Student: The target is 4'-phosphopantetheinyl transferase from Actinomycetes: MRSVRVAVAPKAPQVGESAAARKLLCRLIASPATVVNGPNGRPFLPGRLDLSISLSHSGEWVAAAVGVGVDVGVDVQVPERATDGLIRRCCTSETGVALAGMADRDVEFAWIWTAQEACVKATGQGLAGLPWRIPVDVGQRAGTWQGVRWVSLRGRSPVPASCAYREMS

The starting design is a 68-residue minibinder: MKLRKSDFDQPKHFEAFLIKLETGEILKPYQIIEINKTYYYIVVENEKGELIQMIINYDDYVPEFVLK

Computed backbone of the complex, before any changes:
Amino acid sequence: MRSVRVAVAPKAPQVGESAAARKLLCRLIASPATVVNGPNGRPFLPGRLDLSISLSHSGEWVAAAVGVGVDVGVDVQVPERATDGLIRRCCTSETGVALAGMADRDVEFAWIWTAQEACVKATGQGLAGLPWRIPVDVGQRAGTWQGVRWVSLRGRSPVPASCAYREMS
Amino acid sequence: MKLRKSDFDQPKHFEAFLIKLETGEILKPYQIIEINKTYYYIVVENEKGELIQMIINYDDYVPEFVLK
Repeated sequence: MRSVRVAVAPKAPQVGESAAARKLLCRLIASPATVVNGPNGRPFLPGRLDLSISLSHSGEWVAAAVGVGVDVGVDVQVPERATDGLIRRCCTSETGVALAGMADRDVEFAWIWTAQEACVKATGQGLAGLPWRIPVDVGQRAGTWQGVRWVSLRGRSPVPASCAYREMS
Repeated sequence: MKLRKSDFDQPKHFEAFLIKLETGEILKPYQIIEINKTYYYIVVENEKGELIQMIINYDDYVPEFVLK
């Protein structure tokens, strides 16, 4: 049986981003746990190898995800200026045209990027996964890319955030 | 005046919850509107299945999501 659970929370300004994200993870799994970075920077729990985890932080926000029976990725992104060059590089031309017409394009771009990053994190490839090549449309709430499923948390998350998962090998 | 669940968009791909840190109380949100950095107006379902409106200090809660 597979499951994916995510938490997204603000952090106190004086608390370290990594420490806050790890604390959020421990709350999510209802257990103390030691987070260790793996050989390619992917975090794991040496005491709970049955769990896949993912952590993210942006600004005053942190996110944690846990997967059972799947590899998981999560990304949170406080909106920043989405330049025309960045949009052109990371979006299809149709999506770029749609963004150009939006008053809140910086926010929508952050939603798109979190989906792309979550997918790459689920595979464990980092920037080698080429997140900018994953097609995500304006307003898209879910998708599948090369065996990875992703879901946008829009509508309930106070900050742009997405989660992705795939079957463990 | 009574709020109806049909008045609010509901996500298709996940269930969302707000977990109160001190008590573990679980609220199911139907609307979340930021008032400022600290306070949010929310519409939530209580344990009786009724929608209520409240203002919360967001630092007292953790949003959690379960993917479908």

Where do they meet?

Tutor: All the structures and binding changes here are computed predictions, not measurements. The binder's last strand runs alongside a target strand, with binder P63, F65 and L67 making backbone hydrogen bonds to target V8, V6 and V4. Binder D9, P11, F14, A16, P29, I32 and F65 gather around R156, in a target loop. Binder H13 rests against target R141, A142 and V151, and binder Y58 against target P10, W61 and P158. Each variant is compared with the template, meaning the best design so far.

Student: Explain how D59→Y changes binding to the target.

Tutor: It sharply erodes predicted binding. Binder D59 sits in a loop and only grazes target P10. With tyrosine there, the binder cannot be placed reliably. The large ring may be hard to accommodate, though so faint a contact explains little.

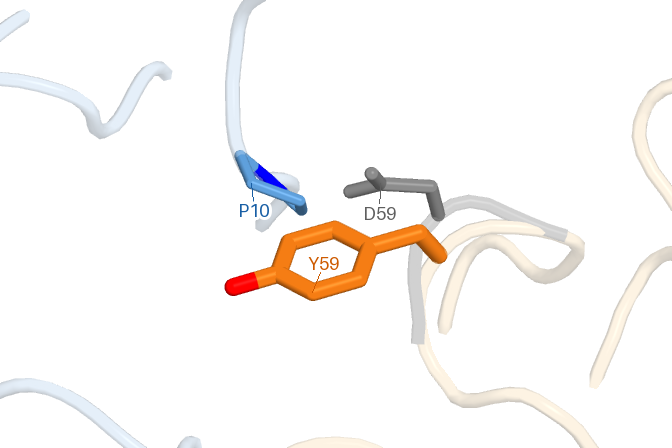
D59→Y beside target P10, with the old side chain gray, the new one orange and the target blue. Throughout, dashed lines are the polar contacts of just the one model drawn; the text counts only contacts that most of the models share.

Student: If we introduce Y58→T, should we expect the binder to improve?

Tutor: No, expect a steep decline. The loop tyrosine lies against target P10, W61 and P158, whereas the threonine variant has no dependable docking position. A small, polar side chain probably covers this nonpolar patch too poorly.

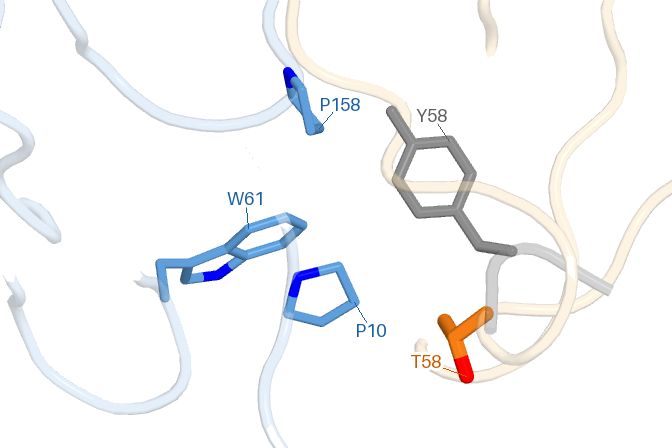
Y58→T laid onto the earlier design's pose, with target P10, W61 and P158.

Student: If Q10→R is the only difference from the template, does binding remain the same?

Tutor: No, it is predicted to decrease greatly. Either loop residue just brushes target R156, but the variant loses the hydrogen bond from the backbone of binder P29 to that arginine. An added positive charge nearby may unsettle R156.

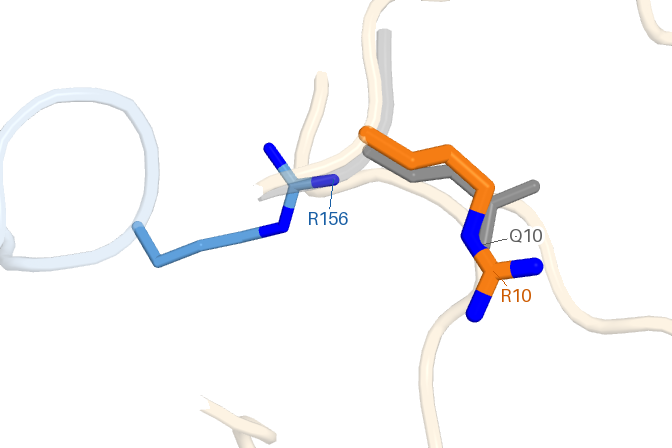
Q10→R with target R156.

Student: Consider H13→L. Does it raise, lower, or preserve binding?

Tutor: It lowers predicted binding substantially. From its loop, histidine reaches target R141, A142 and V151, while leucine keeps only V151. Binder F14 also picks up V151, apparently without making up the loss. The flat, polar ring seems better suited to this partly polar spot.

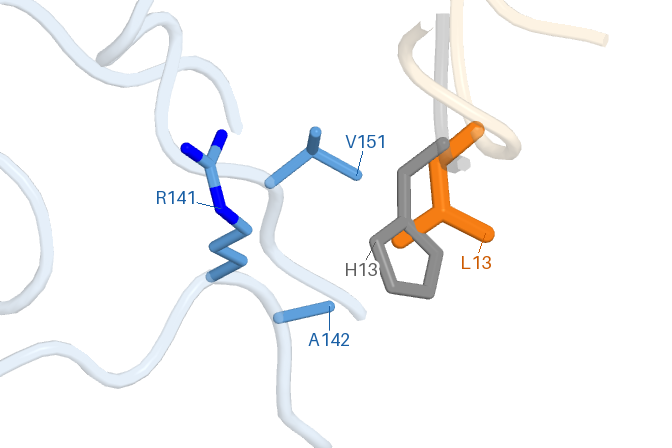
H13→L with target R141, A142 and V151.

Student: Is binding gained or reduced with F14→Q?

Tutor: Reduced, and heavily, in the prediction. F14, on the binder's first strand, presses against target L153 and R156, and glutamine leaves no convincing bound arrangement. An aromatic ring can cover both a leucine and an arginine's flat face, which a flexible amide probably does less well.

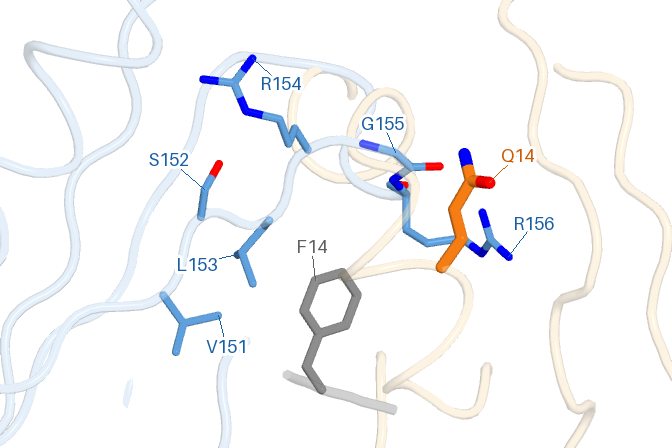
F14→Q laid onto the earlier design's pose, with target V151 through R156.

Student: Does P63→I leave binding unchanged?

Tutor: No, predicted binding goes up. On the last strand, isoleucine keeps the backbone hydrogen bond and side-chain contact with target V8 and also reaches R156, while binder V62 meets target A9. Its branched, nonpolar side chain favors strand geometry, which may help the pairing. The template now carries I63.

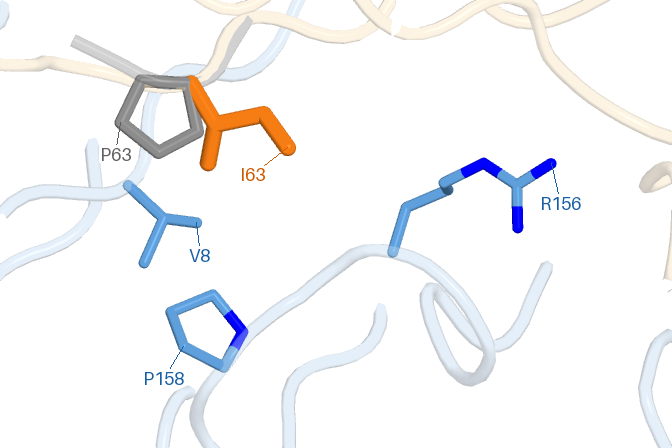
P63→I with target V8, R156 and P158.

Student: Briefly, how does Y40→P change binding?

Tutor: It leaves predicted binding about as is. The fourth-strand tyrosine touches target P158, while proline has no lasting contact. Binder V62 loses target A9, and the I63 side chain loses target V8 and R156. Perhaps in compensation, binder I35 meets target W61 and V78 and forms a backbone hydrogen bond with P158. The template keeps Y40.

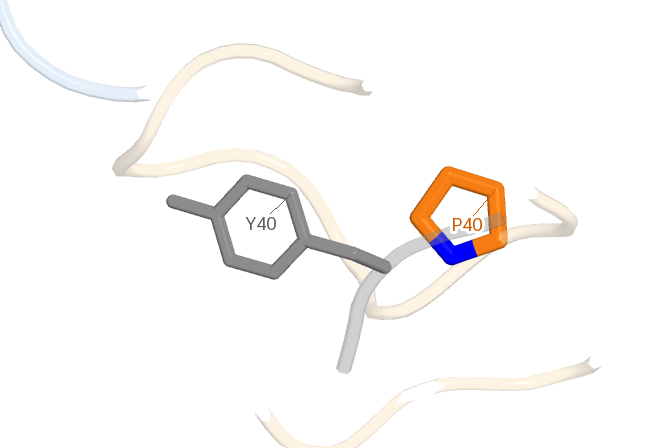
Y40→P with the old binder laid onto the new pose and no target residue close enough to draw.

Student: Should we expect P11→F to improve the binder?

Tutor: No, expect no meaningful change. The loop proline touches target R156, and phenylalanine extends that to R141 and G155. However, binder F65 loses target V8, possibly cancelling the benefit. P11 stays.

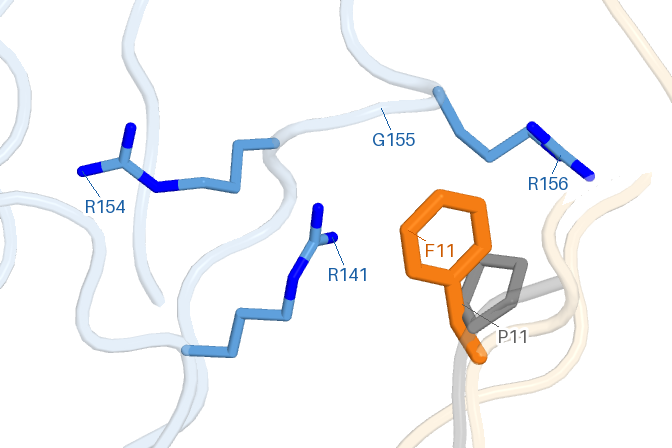
P11→F with target R141, R154, G155 and R156.

Student: With D59→H as the only difference, does binding remain the same?

Tutor: Yes, it is expected to stay about the same. Histidine settles against target P10, which aspartate only skims, but that closer contact seems to add little. The template retains D59.

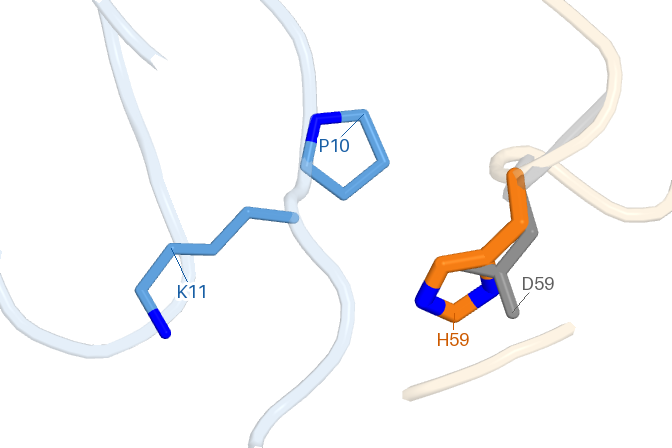
D59→H with target P10 and K11.

Student: Consider D59→K. Does it raise, lower, or preserve binding?

Tutor: It preserves predicted binding and is not adopted. Lysine also leans on target P10 more than aspartate does, and the charge reversal appears unimportant. Tyrosine's poor showing may reflect its bulk, but that variant also has P63, so the comparison is imperfect.

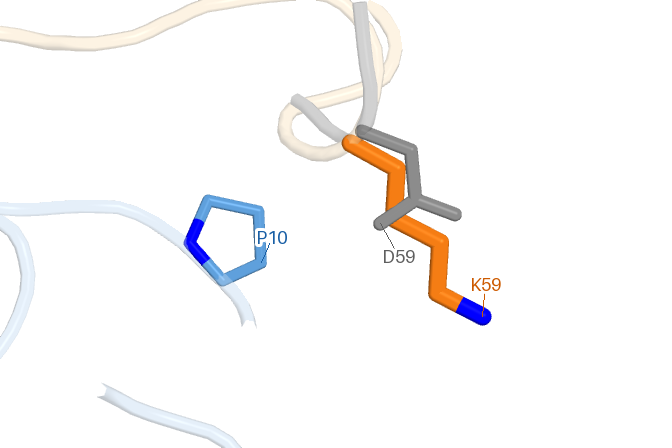
D59→K with target P10.

Student: Is binding gained or reduced with E34→K?

Tutor: Neither; the prediction is essentially unchanged. At this position on the binder's third strand, neither glutamate nor lysine keeps in contact with the target, which likely explains the indifference to charge. E34 remains.

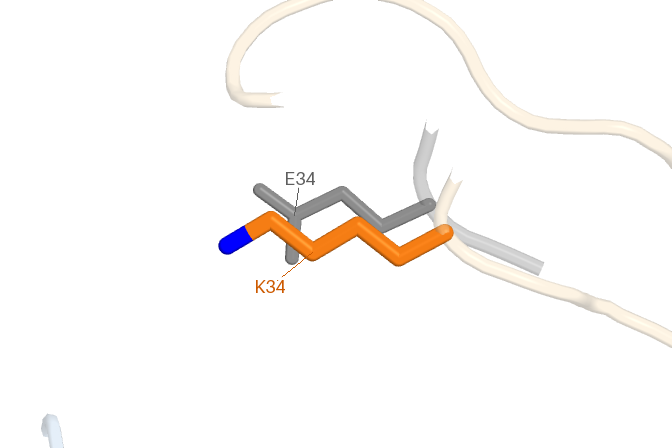
E34→K, with no target residue near enough to show.

Student: Does D9→E leave binding unchanged?

Tutor: Yes, about unchanged as modelled. In the template, this loop aspartate forms a salt bridge with target R141 and a backbone hydrogen bond to R156. The longer glutamate keeps only the hydrogen bond, suggesting that the salt bridge contributes little. D9 stays.

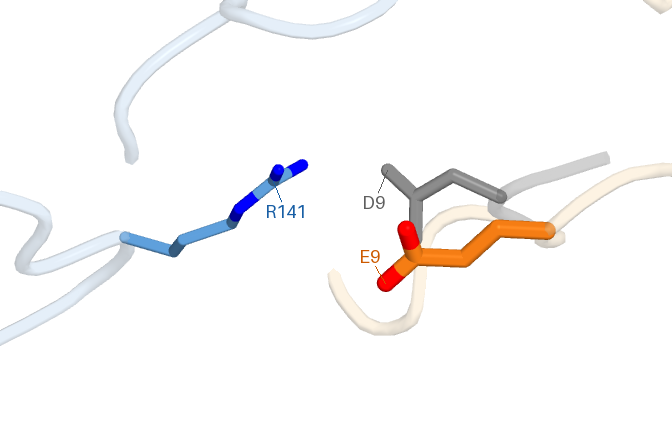
D9→E with target R141.

Student: What does Y30→F do to binding?

Tutor: It leaves computed binding much as it is. Y30, on the binder's third strand, makes a backbone hydrogen bond to target R156, whereas phenylalanine only grazes that residue. Neither the bond nor the hydroxyl seems essential here, and the template keeps Y30.

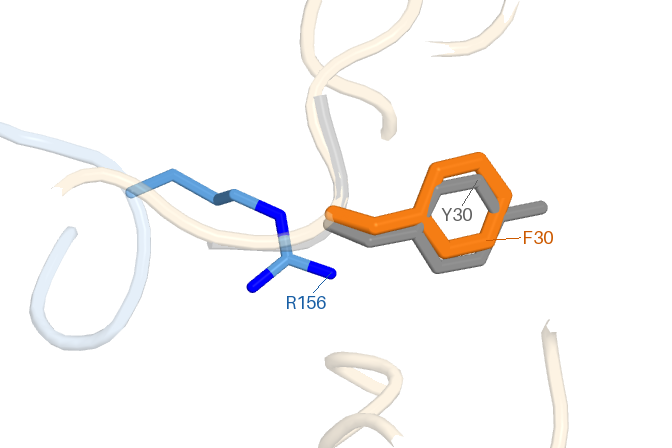
Y30→F with target R156.

Student: If we introduce A16→T, should we expect an improvement?

Tutor: No, expect a large decline. This first-strand alanine sits against target R156, and with threonine the binder's placement becomes uncertain. There may be room for a methyl group beside the arginine, but not for a branched side chain.

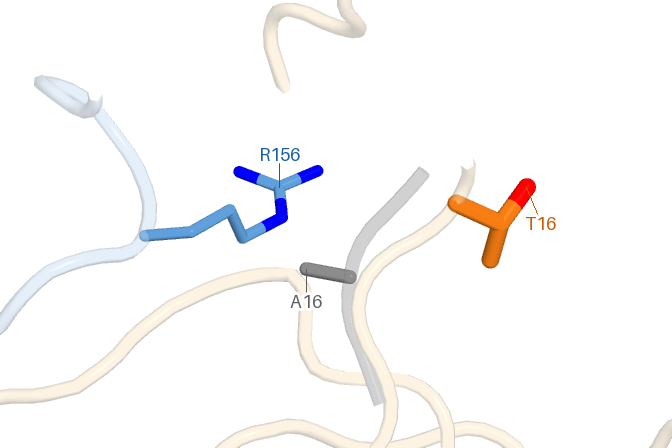
A16→T laid onto the earlier design's pose, with target R156.

Student: If only D60→K differs from the template, does binding hold steady?

Tutor: No, it is predicted to fall sharply. Neither loop residue has a persistent target contact, yet binder F14, F65 and L67 lose their contacts with target R156, V8 and V151, respectively. The charge reversal might disturb the binder's loop or its alignment, but the contacts show no direct cause.

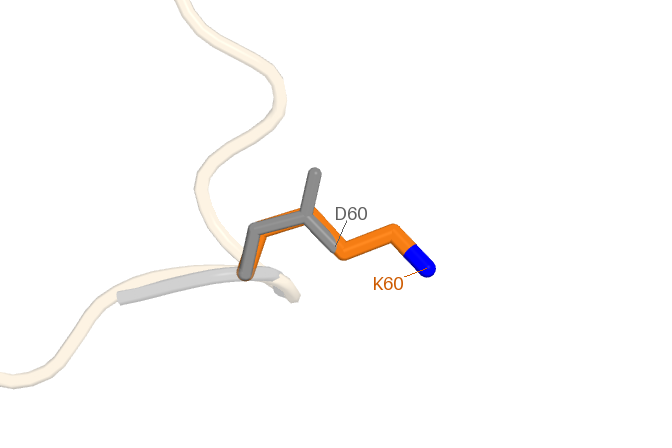
D60→K, with no target residue close enough to draw.

Student: Consider Y58→I. Does it raise, lower, or preserve binding?

Tutor: It raises predicted binding. Isoleucine keeps target P10 but gives up W61 and P158, while the side chain of binder I63 shifts from target V8 and R156 to P158. A compact hydrophobic residue may let this region seat better. Threonine is also branched but smaller and polar, which may explain its opposite outcome, although that variant lacks I63. I58 joins the template.

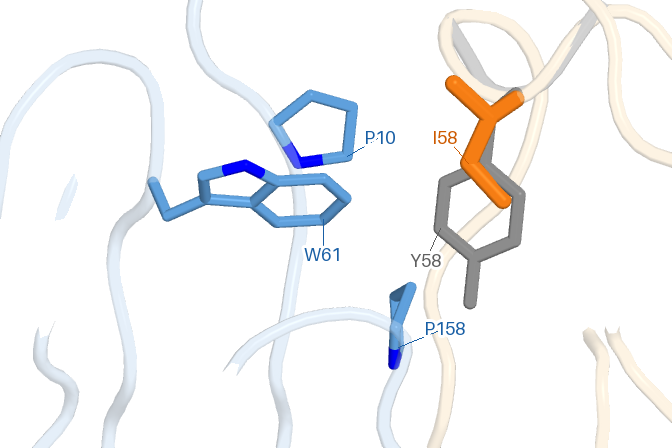
Y58→I with target P10, W61 and P158.

Student: Is binding gained or reduced with F65→Y?

Tutor: Neither, by the prediction. Tyrosine keeps the strand pairing with target V6 and the contacts with V6, V8, L153 and R156. It adds a hydrogen bond to the R156 backbone but loses S157, and target V151 trades binder L67 for F14. These changes seem to balance, and F65 stays.

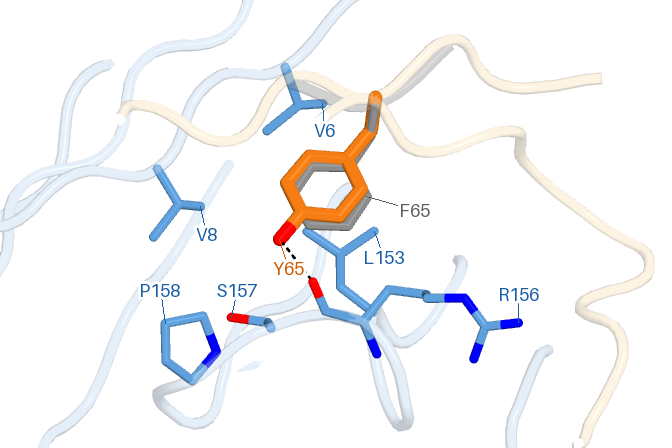
F65→Y with target V6, V8, L153, R156, S157 and P158.

Student: Does I63→M leave binding unchanged?

Tutor: Yes, expect it to be roughly unchanged. Methionine loses isoleucine's contact with target P158 but keeps the backbone hydrogen bond to V8. Since both do similarly, the advantage over proline may owe more to strand geometry than to a particular contact. The template keeps I63.

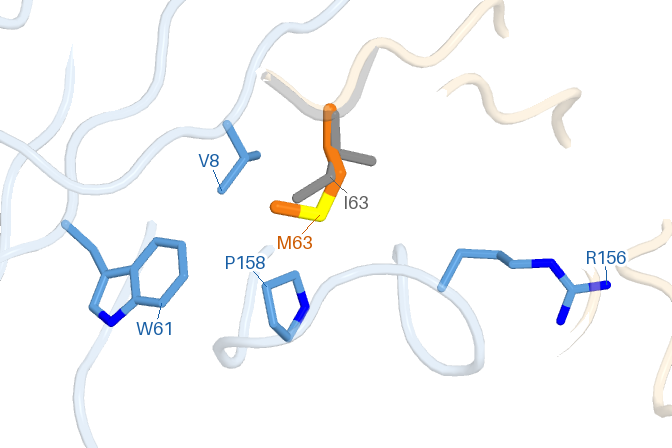
I63→M with target V8, W61, R156 and P158.

Student: Explain briefly how Y30→F changes binding now that the template has I58.

Tutor: It again leaves predicted binding about as is. This time both residues make the backbone hydrogen bond to target R156, supporting the idea that the hydroxyl is dispensable. Y30 is retained.

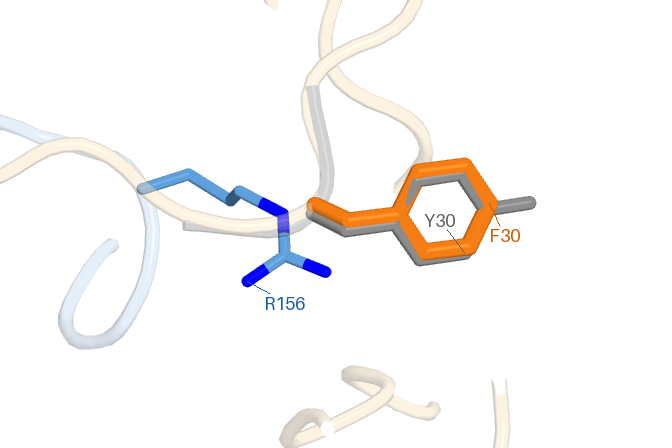
Y30→F in the I58 template, with target R156.

Student: Which design ranks best overall?

Tutor: The one with P63→I + Y58→I, which is predicted to bind far better than the start and has a confidently modelled interface. Its sequence is: MKLRKSDFDQPKHFEAFLIKLETGEILKPYQIIEINKTYYYIVVENEKGELIQMIINIDDYVIEFVLK

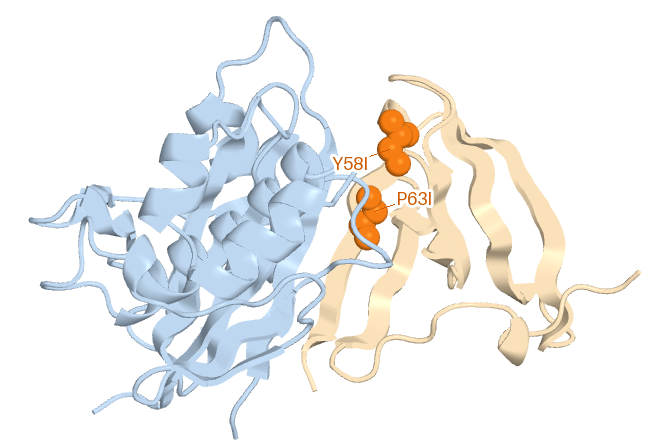
The whole final complex, with the target pale blue, the binder pale orange and the substituted side chains I58 and I63 as orange spheres.

Student: So what does this target want from a binder?

Tutor: The predictions favor a binder strand that pairs with target V8, V6 and V4 through positions 63, 65 and 67. Isoleucine or methionine suits 63, and phenylalanine or tyrosine suits 65. Binder L67 lies against target V4, V151, C163 and Y165, though no variant tests it. At binder 58, beside target P10, compact and hydrophobic isoleucine is favored over tyrosine, and threonine is disfavored.

They also favor a close fit around target R156, with an aromatic ring at binder 14 and a small alanine at 16, along with histidine at 13 against target R141, A142 and V151. They argue against arginine at binder 10, tyrosine at 59 and lysine at 60, even though the original residues there have little or no contact with the target. Binder positions 9, 11, 30, 34 and 40 tolerate the substitutions tried, as 59 does histidine or lysine, and extra contacts alone do not ensure better predicted binding.